The target was an Actinomycetes DUF985 domain-containing protein.

Target sequence: MSTDPAELDAGRALAQSLQLEPLALEGGRFRRTFTGGGISAILYMLIGSDFSAMHRLGSDEVYFHHQGAPLRLLLIEPTGAAHEVVLGPDVAAGQLPQLHVPGGWWQGSSSAGAWTLVSTVVAPEFSWDDIVLGDRQELTALAPGAAERIGQLTRDEPPR

Starting minibinder sequence: MKEEFIEILIEASDDPEIRRILEELKSASYEEVKKRFKELWEGNEELKEKLVEAVIRAFKRHGRRIMWRFRVKFSFTARIFQVALERLNEEE

This is the structural model for those sequences.
């Protein structure tokens, strides 16, 4: 988490330049850039204290880091096995520049700094019928060892 | 919890056709409700708009916290809640 106002302002300016809009259900800002050929793609950005709430898709999703701070993801398998992954450019430090999230896994994320810009590709293409938001208590019961991170990545109200 | 959500929307709706559809859904299975919401969203722009208006009224009446629980529990609410929240956020 970054407290530098200049970095936050740079992130907001980038979001505006890319015409990113709030994603009212999950959080963050996005723009769908392509749908076709069995896939859909978005640019996705987290700024400041915003986060991508825990959710599940039936489709597979691939993340690509582009700019800004690394993205810290929590993944939970349907069985409850939990993984913390860092998407970013520093491979020597163990970061992954690209990440596949299998369909059916729970996923949520936050920026490790002032902002993070990624893209994602979803296959089959995104459908609003496919997204399930994670309930804090149900996910904590599924993966009790990740309870703190689940709490950080779930909301009691819609994002603003 | 499905029946409670449907009742809240019935009470918030001022359109007779939407109310009739929702009354039929009170006793329907989760899968039937999911299918019917998809059909409403995709089939008729006027009915879609009236459903969104009912959701907006329900948010105003019951508050964001209570309505959010339904979003989390029912995946079929995603499209409708997205639009309703965008409009509510613009009003604020």
């Amino acid at each position: 988490m970054s407290t530098d106002p200049a970095e936050l302002d740079a992130g907001r300016a980038l979001a505006q330049s890319l015409q990113l809009e709030p994603l009212a259900l999950e959080g963050g800002r996005f723009r769908r850039t392509f749908t076709g050929g069995g896939i859909s793609a978005i640019l996705y950005m987290l700024i400041g204290s915003d986060f991508s709430a825990m959710h599940r898709l039936g489709s597979d999703e691939v993340y690509f880091h582009h700019q800004g701070a690394p993205l810290r993801l929590l993944l939970i398998e349907p069985t409850g096995a939990a993984h913390e992954v860092v998407l970013g450019p520093d491979v020597a430090a163990g970061q992954l520049p690209q990440l596949h999230v299998p369909g059916g896994w729970w996923q949520g994320s936050s920026s490790a700094g002032a902002w993070t810009l990624v893209s994602t590709v979803v296959a089959p293409e995104f459908s609003w019928d496919d997204i399930v938001l994670g309930d804090r208590q149900e996910l904590t019961a599924l993966a009790p060892g990740a309870a703190e991170r689940i709490g950080q990545l779930t909301r009691d109200e819609p994002p603003r | 919890m499905k029946e409670e959500f449907i009742e809240i929307l019935i009470e918030a709706s001022d359109d007779p056709e939407i109310r009739r559809i929702l009354e039929e859904l009170k006793s329907a299975s989760y899968e039937e409700v999911k299918k019917r919401f998809k059909e409403l969203w995709e089939g008729n722009e006027e009915l879609k708009e009236k459903l969104v208006e009912a959701v907006i009224r329900a948010f105003k009446r019951h508050g964001r916290r209570i309505m959010w629980r339904f979003r989390v529990k029912f995946s079929f609410t995603a499209r409708i809640f997205q639009v309703a929240l965008e409009r509510l956020n613009e009003e604020e």

All structures and binding effects described here were computed, not measured.

## Variant 1

The K34I/K73R/E92N variant was predicted to bind far less tightly than the starting design, which remained the parent sequence. Binder K73 and E92 had formed salt bridges with target E138 and R160, while K34 had no steady partner. N92 removed a complementary charge, but the variant could not be placed reliably, leaving the cause unresolved.

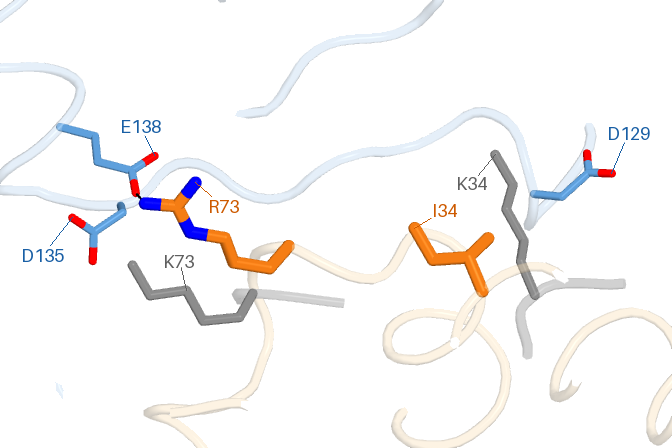
K73R and K34I near target D129, D135 and E138, with old side chains gray, new ones orange and target residues blue. Only one of the repeated predictions is pictured each time, with dashes for its possible hydrogen bonds; the text goes by what most predictions agree on, which may be fewer bonds.

## Variant 2

For R79H/L85I/E86L, predicted binding was up, and this became the parent sequence. In binder helix 6, H79 kept the packing against target W128 and added a hydrogen bond. I85 reached target A24 as well as P158, and L86 covered P22 and A24, where glutamate had only grazed A24.

Binder Q82 gained contact with target L23 and N89 bonded to the P159 backbone, although E92 lost its salt bridge. Better coverage of nonpolar surface probably helped, but no mutation was tested alone.

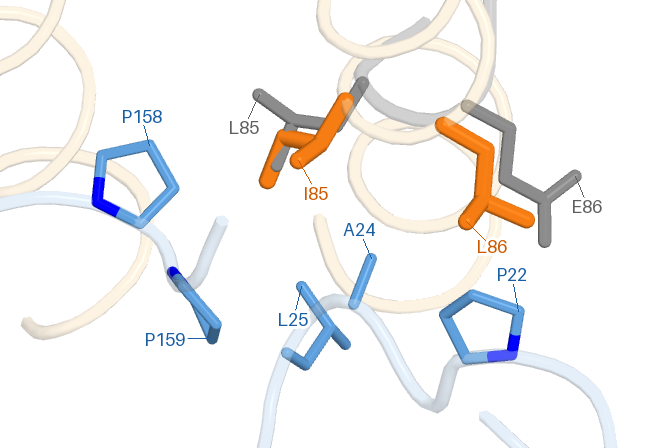
L85I and E86L beside target P22, A24 and P158.

## Variant 3

All told, K38E/F81T was expected to bind far more weakly. Binder K38 had formed a salt bridge with target D129, whereas E38 set two negative charges together. Repulsion was a plausible cause, although F81T also replaced a ring that skimmed target L25 with a smaller side chain resting against it.

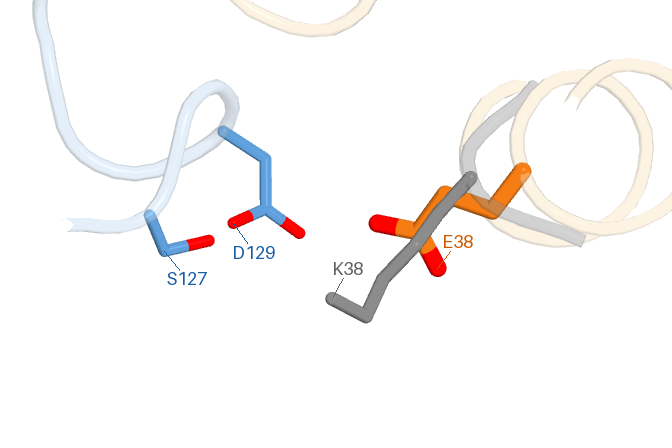
K38E near target S127 and D129.

## Variant 4

The modelled complex with K38R/A78G was less tight than that with the parent sequence. Binder R38 kept the salt bridge to target D129 but not the packing. G78, lacking alanine's methyl group, scarcely reached target W128, and binder H79 lost its hydrogen bond there. Binder Q82 also lost packing against target L25, while E92 regained R160. Loosening around W128 may explain the decline.

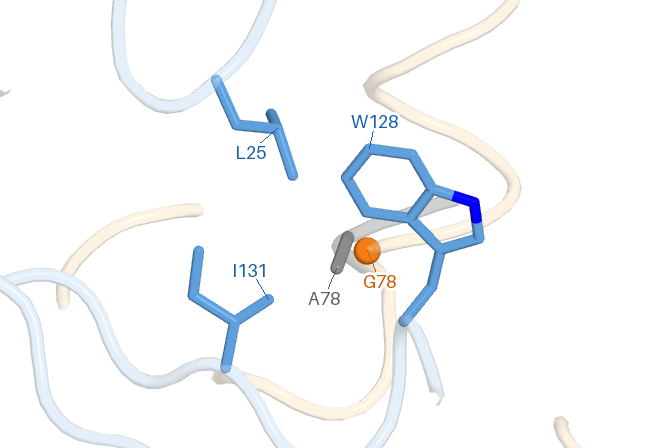
A78G beside target L25, W128 and I131.

## Variant 5

The prediction for F59M/R64E was that binding fell sharply. Binder R64 had lain against target P158, which F59 brushed. No dependable binding mode emerged, so repulsion between the new glutamate and the target's acidic D156 and E157 was only a possible explanation.

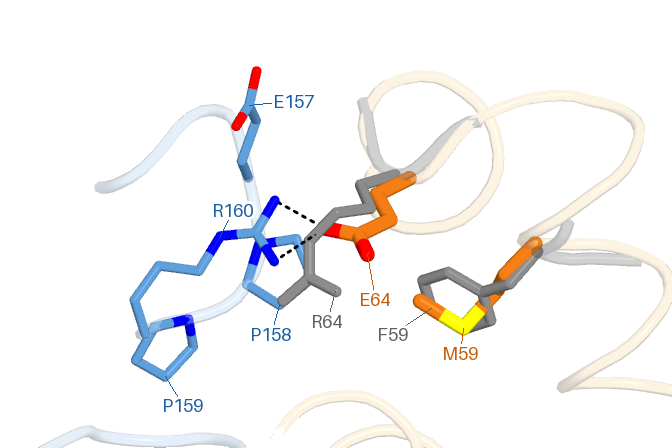
R64E and F59M along target E157 to R160.

## Variant 6

Overall, R64E/Q82V/I85L bound far more weakly in the prediction. Binder Q82 had hydrogen-bonded to the target backbone at P22, A24 and L25, which valine's side chain cannot do. However, R64E recurred and I85L altered a residue facing target A24 and P158. With the new arrangement uncertain, these effects could not be separated.

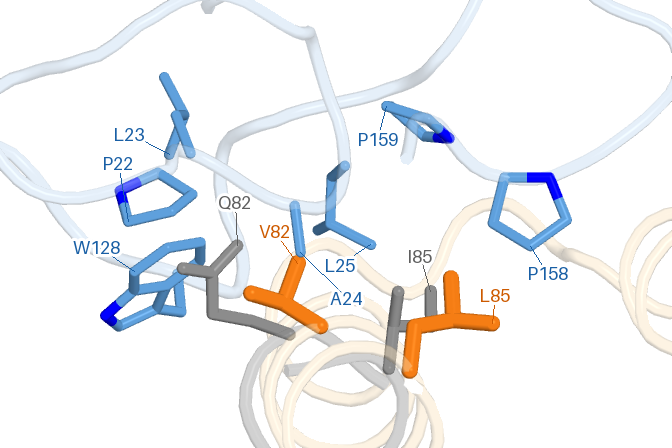
Q82V and I85L, overlaid on the parent sequence's pose, near target P22 to L25, W128 and P158.

## Variant 7

The complex with A78G/Q82H/L86I was computed to be far less tight. The original binder residues had together contacted target W128 and P22 to L25; their replacements could not be located with confidence. A rigid histidine ring may have failed to reproduce glutamine's hydrogen bonds, and glycine may have destabilized helix 6.

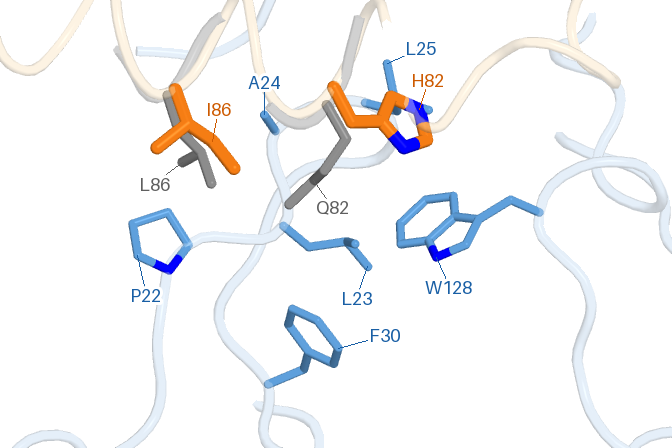
Q82H and L86I, overlaid on the parent sequence's pose, near target P22 to L25, F30 and W128.

## Variant 8

With R64H/R65K/N89S, predicted binding was down steeply. Binder H64 still met target P158, but K65 lost arginine's salt bridges to D156 and E157 despite remaining positive. The shorter S89 gave up hydrogen bonds to the target backbone at P159 and R160. Either loss could have mattered, and a new bridge from binder K73 to target D135 did not compensate.

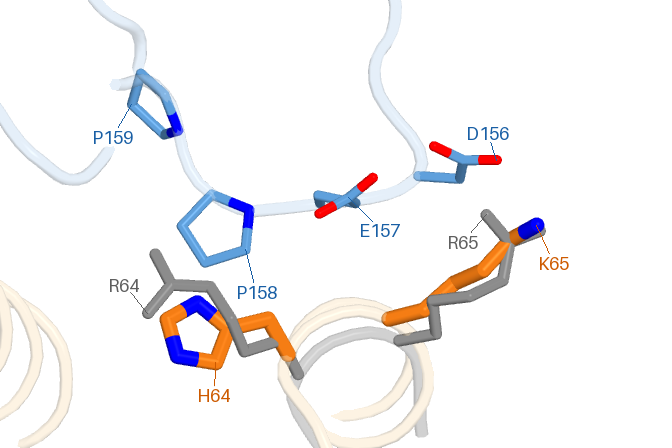
R64H and R65K along target D156 to P159.

## Variant 9

Taken together, K38R/R65E gave much weaker predicted binding. Binder K38 had paired with target D129, and R65 with D156 and E157. Placing glutamate opposite that acidic pair was probably unfavorable, although the model offered no trustworthy arrangement to confirm it.

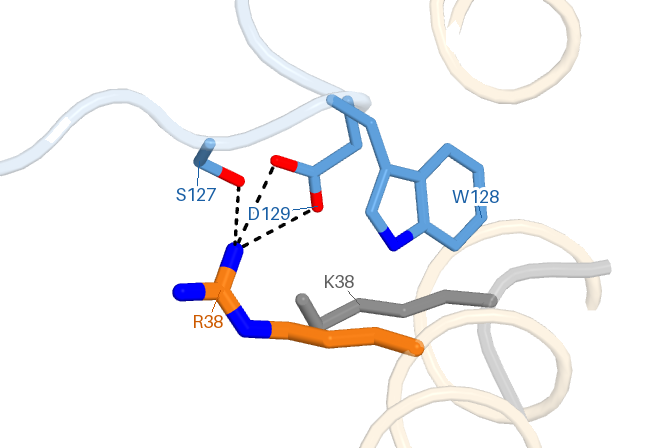
K38R near target S127, W128 and D129.

## Variant 10

The R71A/A78S variant was predicted to bind far more tightly and became the parent sequence. Binder R71 had pressed against target L25 and L133, and A78 against W128; both replacements made only glancing contact. Binder W68 gained packing against target R155 and E92 recovered its bridge to R160, while Q82 lost packing against L25.

Removing a bulky charged residue from beside two leucines may have helped the interface settle. Still, the contacts did not clearly explain so large a gain, and neither mutation was isolated.

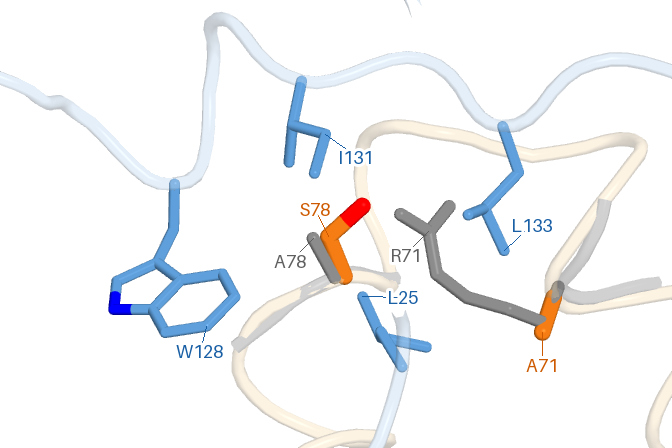
R71A and A78S beside target L25, W128, I131 and L133.

## Variant 11

For S27N/K38R, predicted binding was essentially flat, and the parent sequence was retained. Binder loop position 27 had no stable target contact, and R38 preserved the salt bridge to target D129. This tolerance suggested that A78G and R65E, rather than K38R, drove the losses in variants 4 and 9.

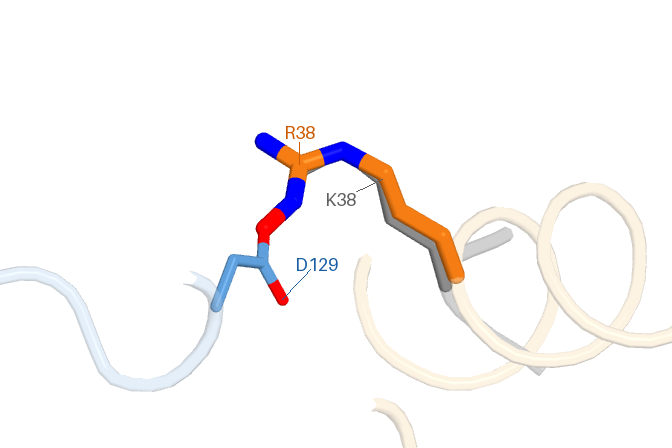
K38R opposite target D129.

## Variant 12

All told, K38R/I56V was expected to bind about as strongly as the parent sequence. Binder R38 again paired with target D129, while position 56 in helix 4 made no lasting target contact with either side chain.

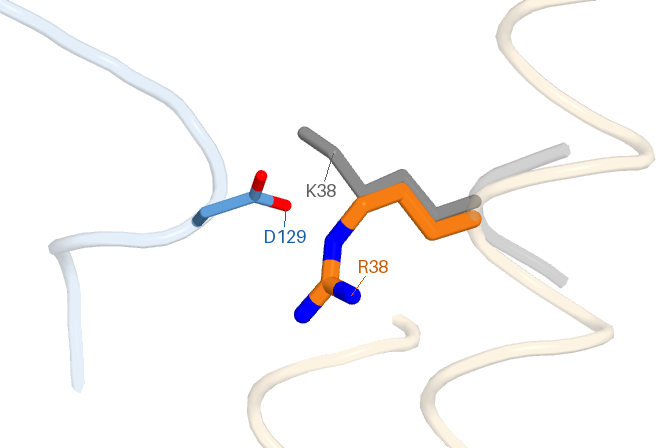
K38R with target D129.

## Variant 13

The modelled complex with R65M/A71N/I85N was much less tight. Binder M65 lacked the charge that had paired with target D156 and E157. The asparagines put polar groups at positions formerly near nonpolar target residues: 71 by L25 and L133, and 85 against A24 and P158. Any of these could have hurt, and the new geometry remained uncertain.

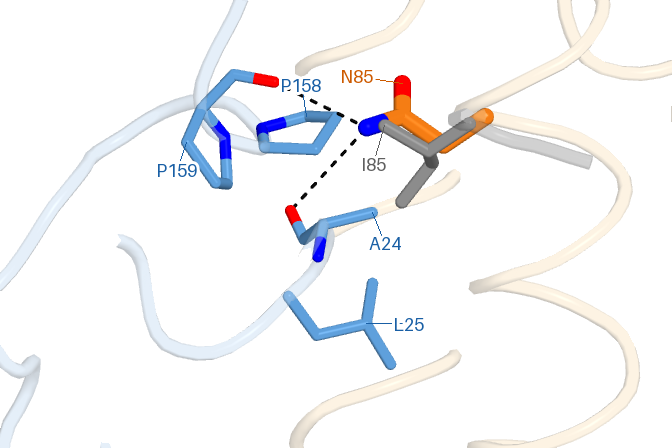
I85N near target A24, L25, P158 and P159.

## Variant 14

The prediction for K38R/F74N/F81M was that binding stayed about level. Binder R38 bridged to and lay against target D129, position 74 still had no steady partner, and M81 skimmed target L25 as phenylalanine had. A new hydrogen bond from binder R64 to the target P158 backbone brought no evident benefit.

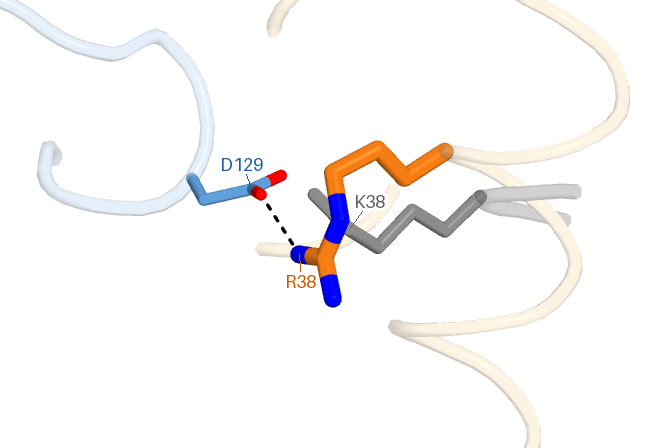
K38R beside target D129.

## Variant 15

Overall, F81Y/I85G was computed to bind far more weakly. Binder Y81 made fuller contact with target L25, but G85 abandoned A24 and P158. Binder W68 also lost target P159, and H79 its hydrogen bond to W128, although R64 and A71 gained contacts. Glycine plausibly left a gap and loosened the helix, though tyrosine could have contributed.

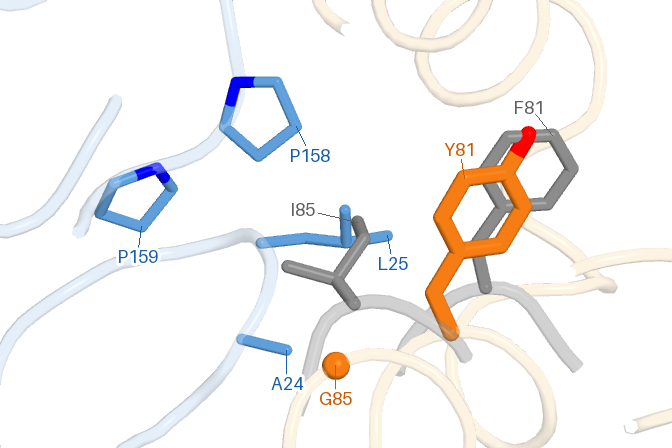
I85G and F81Y near target A24, L25, P158 and P159.

## Variant 16

The P16E/I18V variant was predicted to bind about as tightly as the parent sequence. Both positions lay in binder helix 2 and made no consistent target contact before or after mutation.

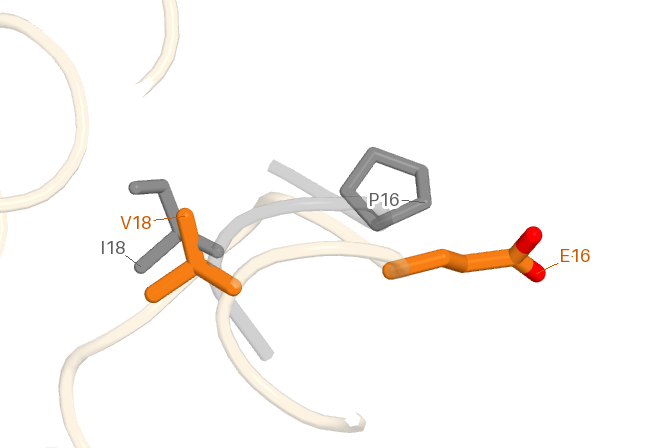
P16E and I18V, with no target residue close enough to draw.

## Variant 17

With I56V/F81M/V83E, predicted binding was roughly unchanged. Binder positions 56 and 83 still lacked steady partners, and M81, like F81, only brushed target L25. The added charge was probably tolerated because it lay outside the interface.

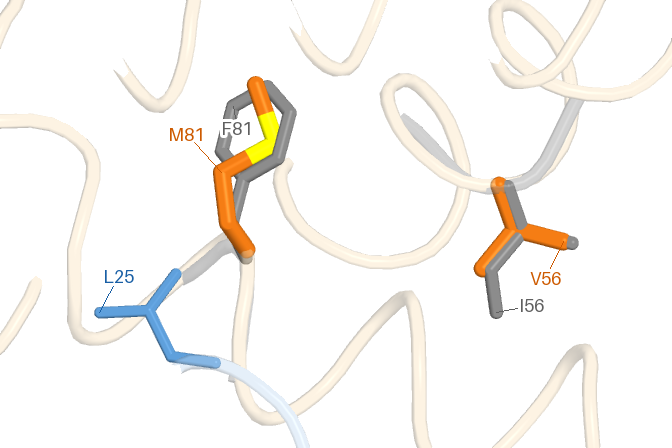
F81M and I56V with target L25.

## What the predictions favored

The best design was variant 10, which carried R71A/A78S/R79H/L85I/E86L and was predicted to bind far more strongly than the start, with a confidently modelled interface.

Final sequence: MKEEFIEILIEASDDPEIRRILEELKSASYEEVKKRFKELWEGNEELKEKLVEAVIRAFKRHGRRIMWRFAVKFSFTSHIFQVAILRLNEEE

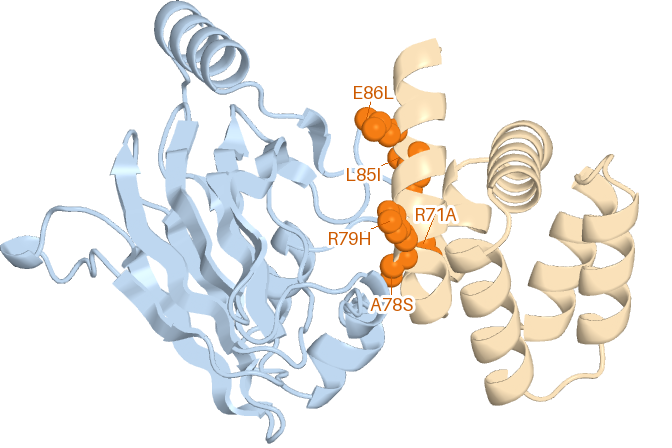
The final complex, with the target pale blue, the binder pale orange and side chains changed from the start as orange spheres.

In binder helix 5, the predictions favored arginine at 65, opposite target D156 and E157, and at 64, against P158. The large aromatic W68 spanned target L25, L133 and R155 to P159, although no alternative was tested. A small alanine at 71 was favored jointly with serine at 78 in helix 6.

Further along that helix, the preferred set was histidine at 79 for target W128, glutamine at 82 and asparagine at 89 for hydrogen bonds to the target backbone, and branched hydrophobic residues at 85 and 86 over target P22, A24 and P158. Binder position 38 accepted lysine or arginine opposite target D129.

Although mutations were always combined, the predictions argued against acidic residues at binder positions 38, 64 and 65, glycine at 78 or 85, asparagine at 85, and replacing R65 or Q82.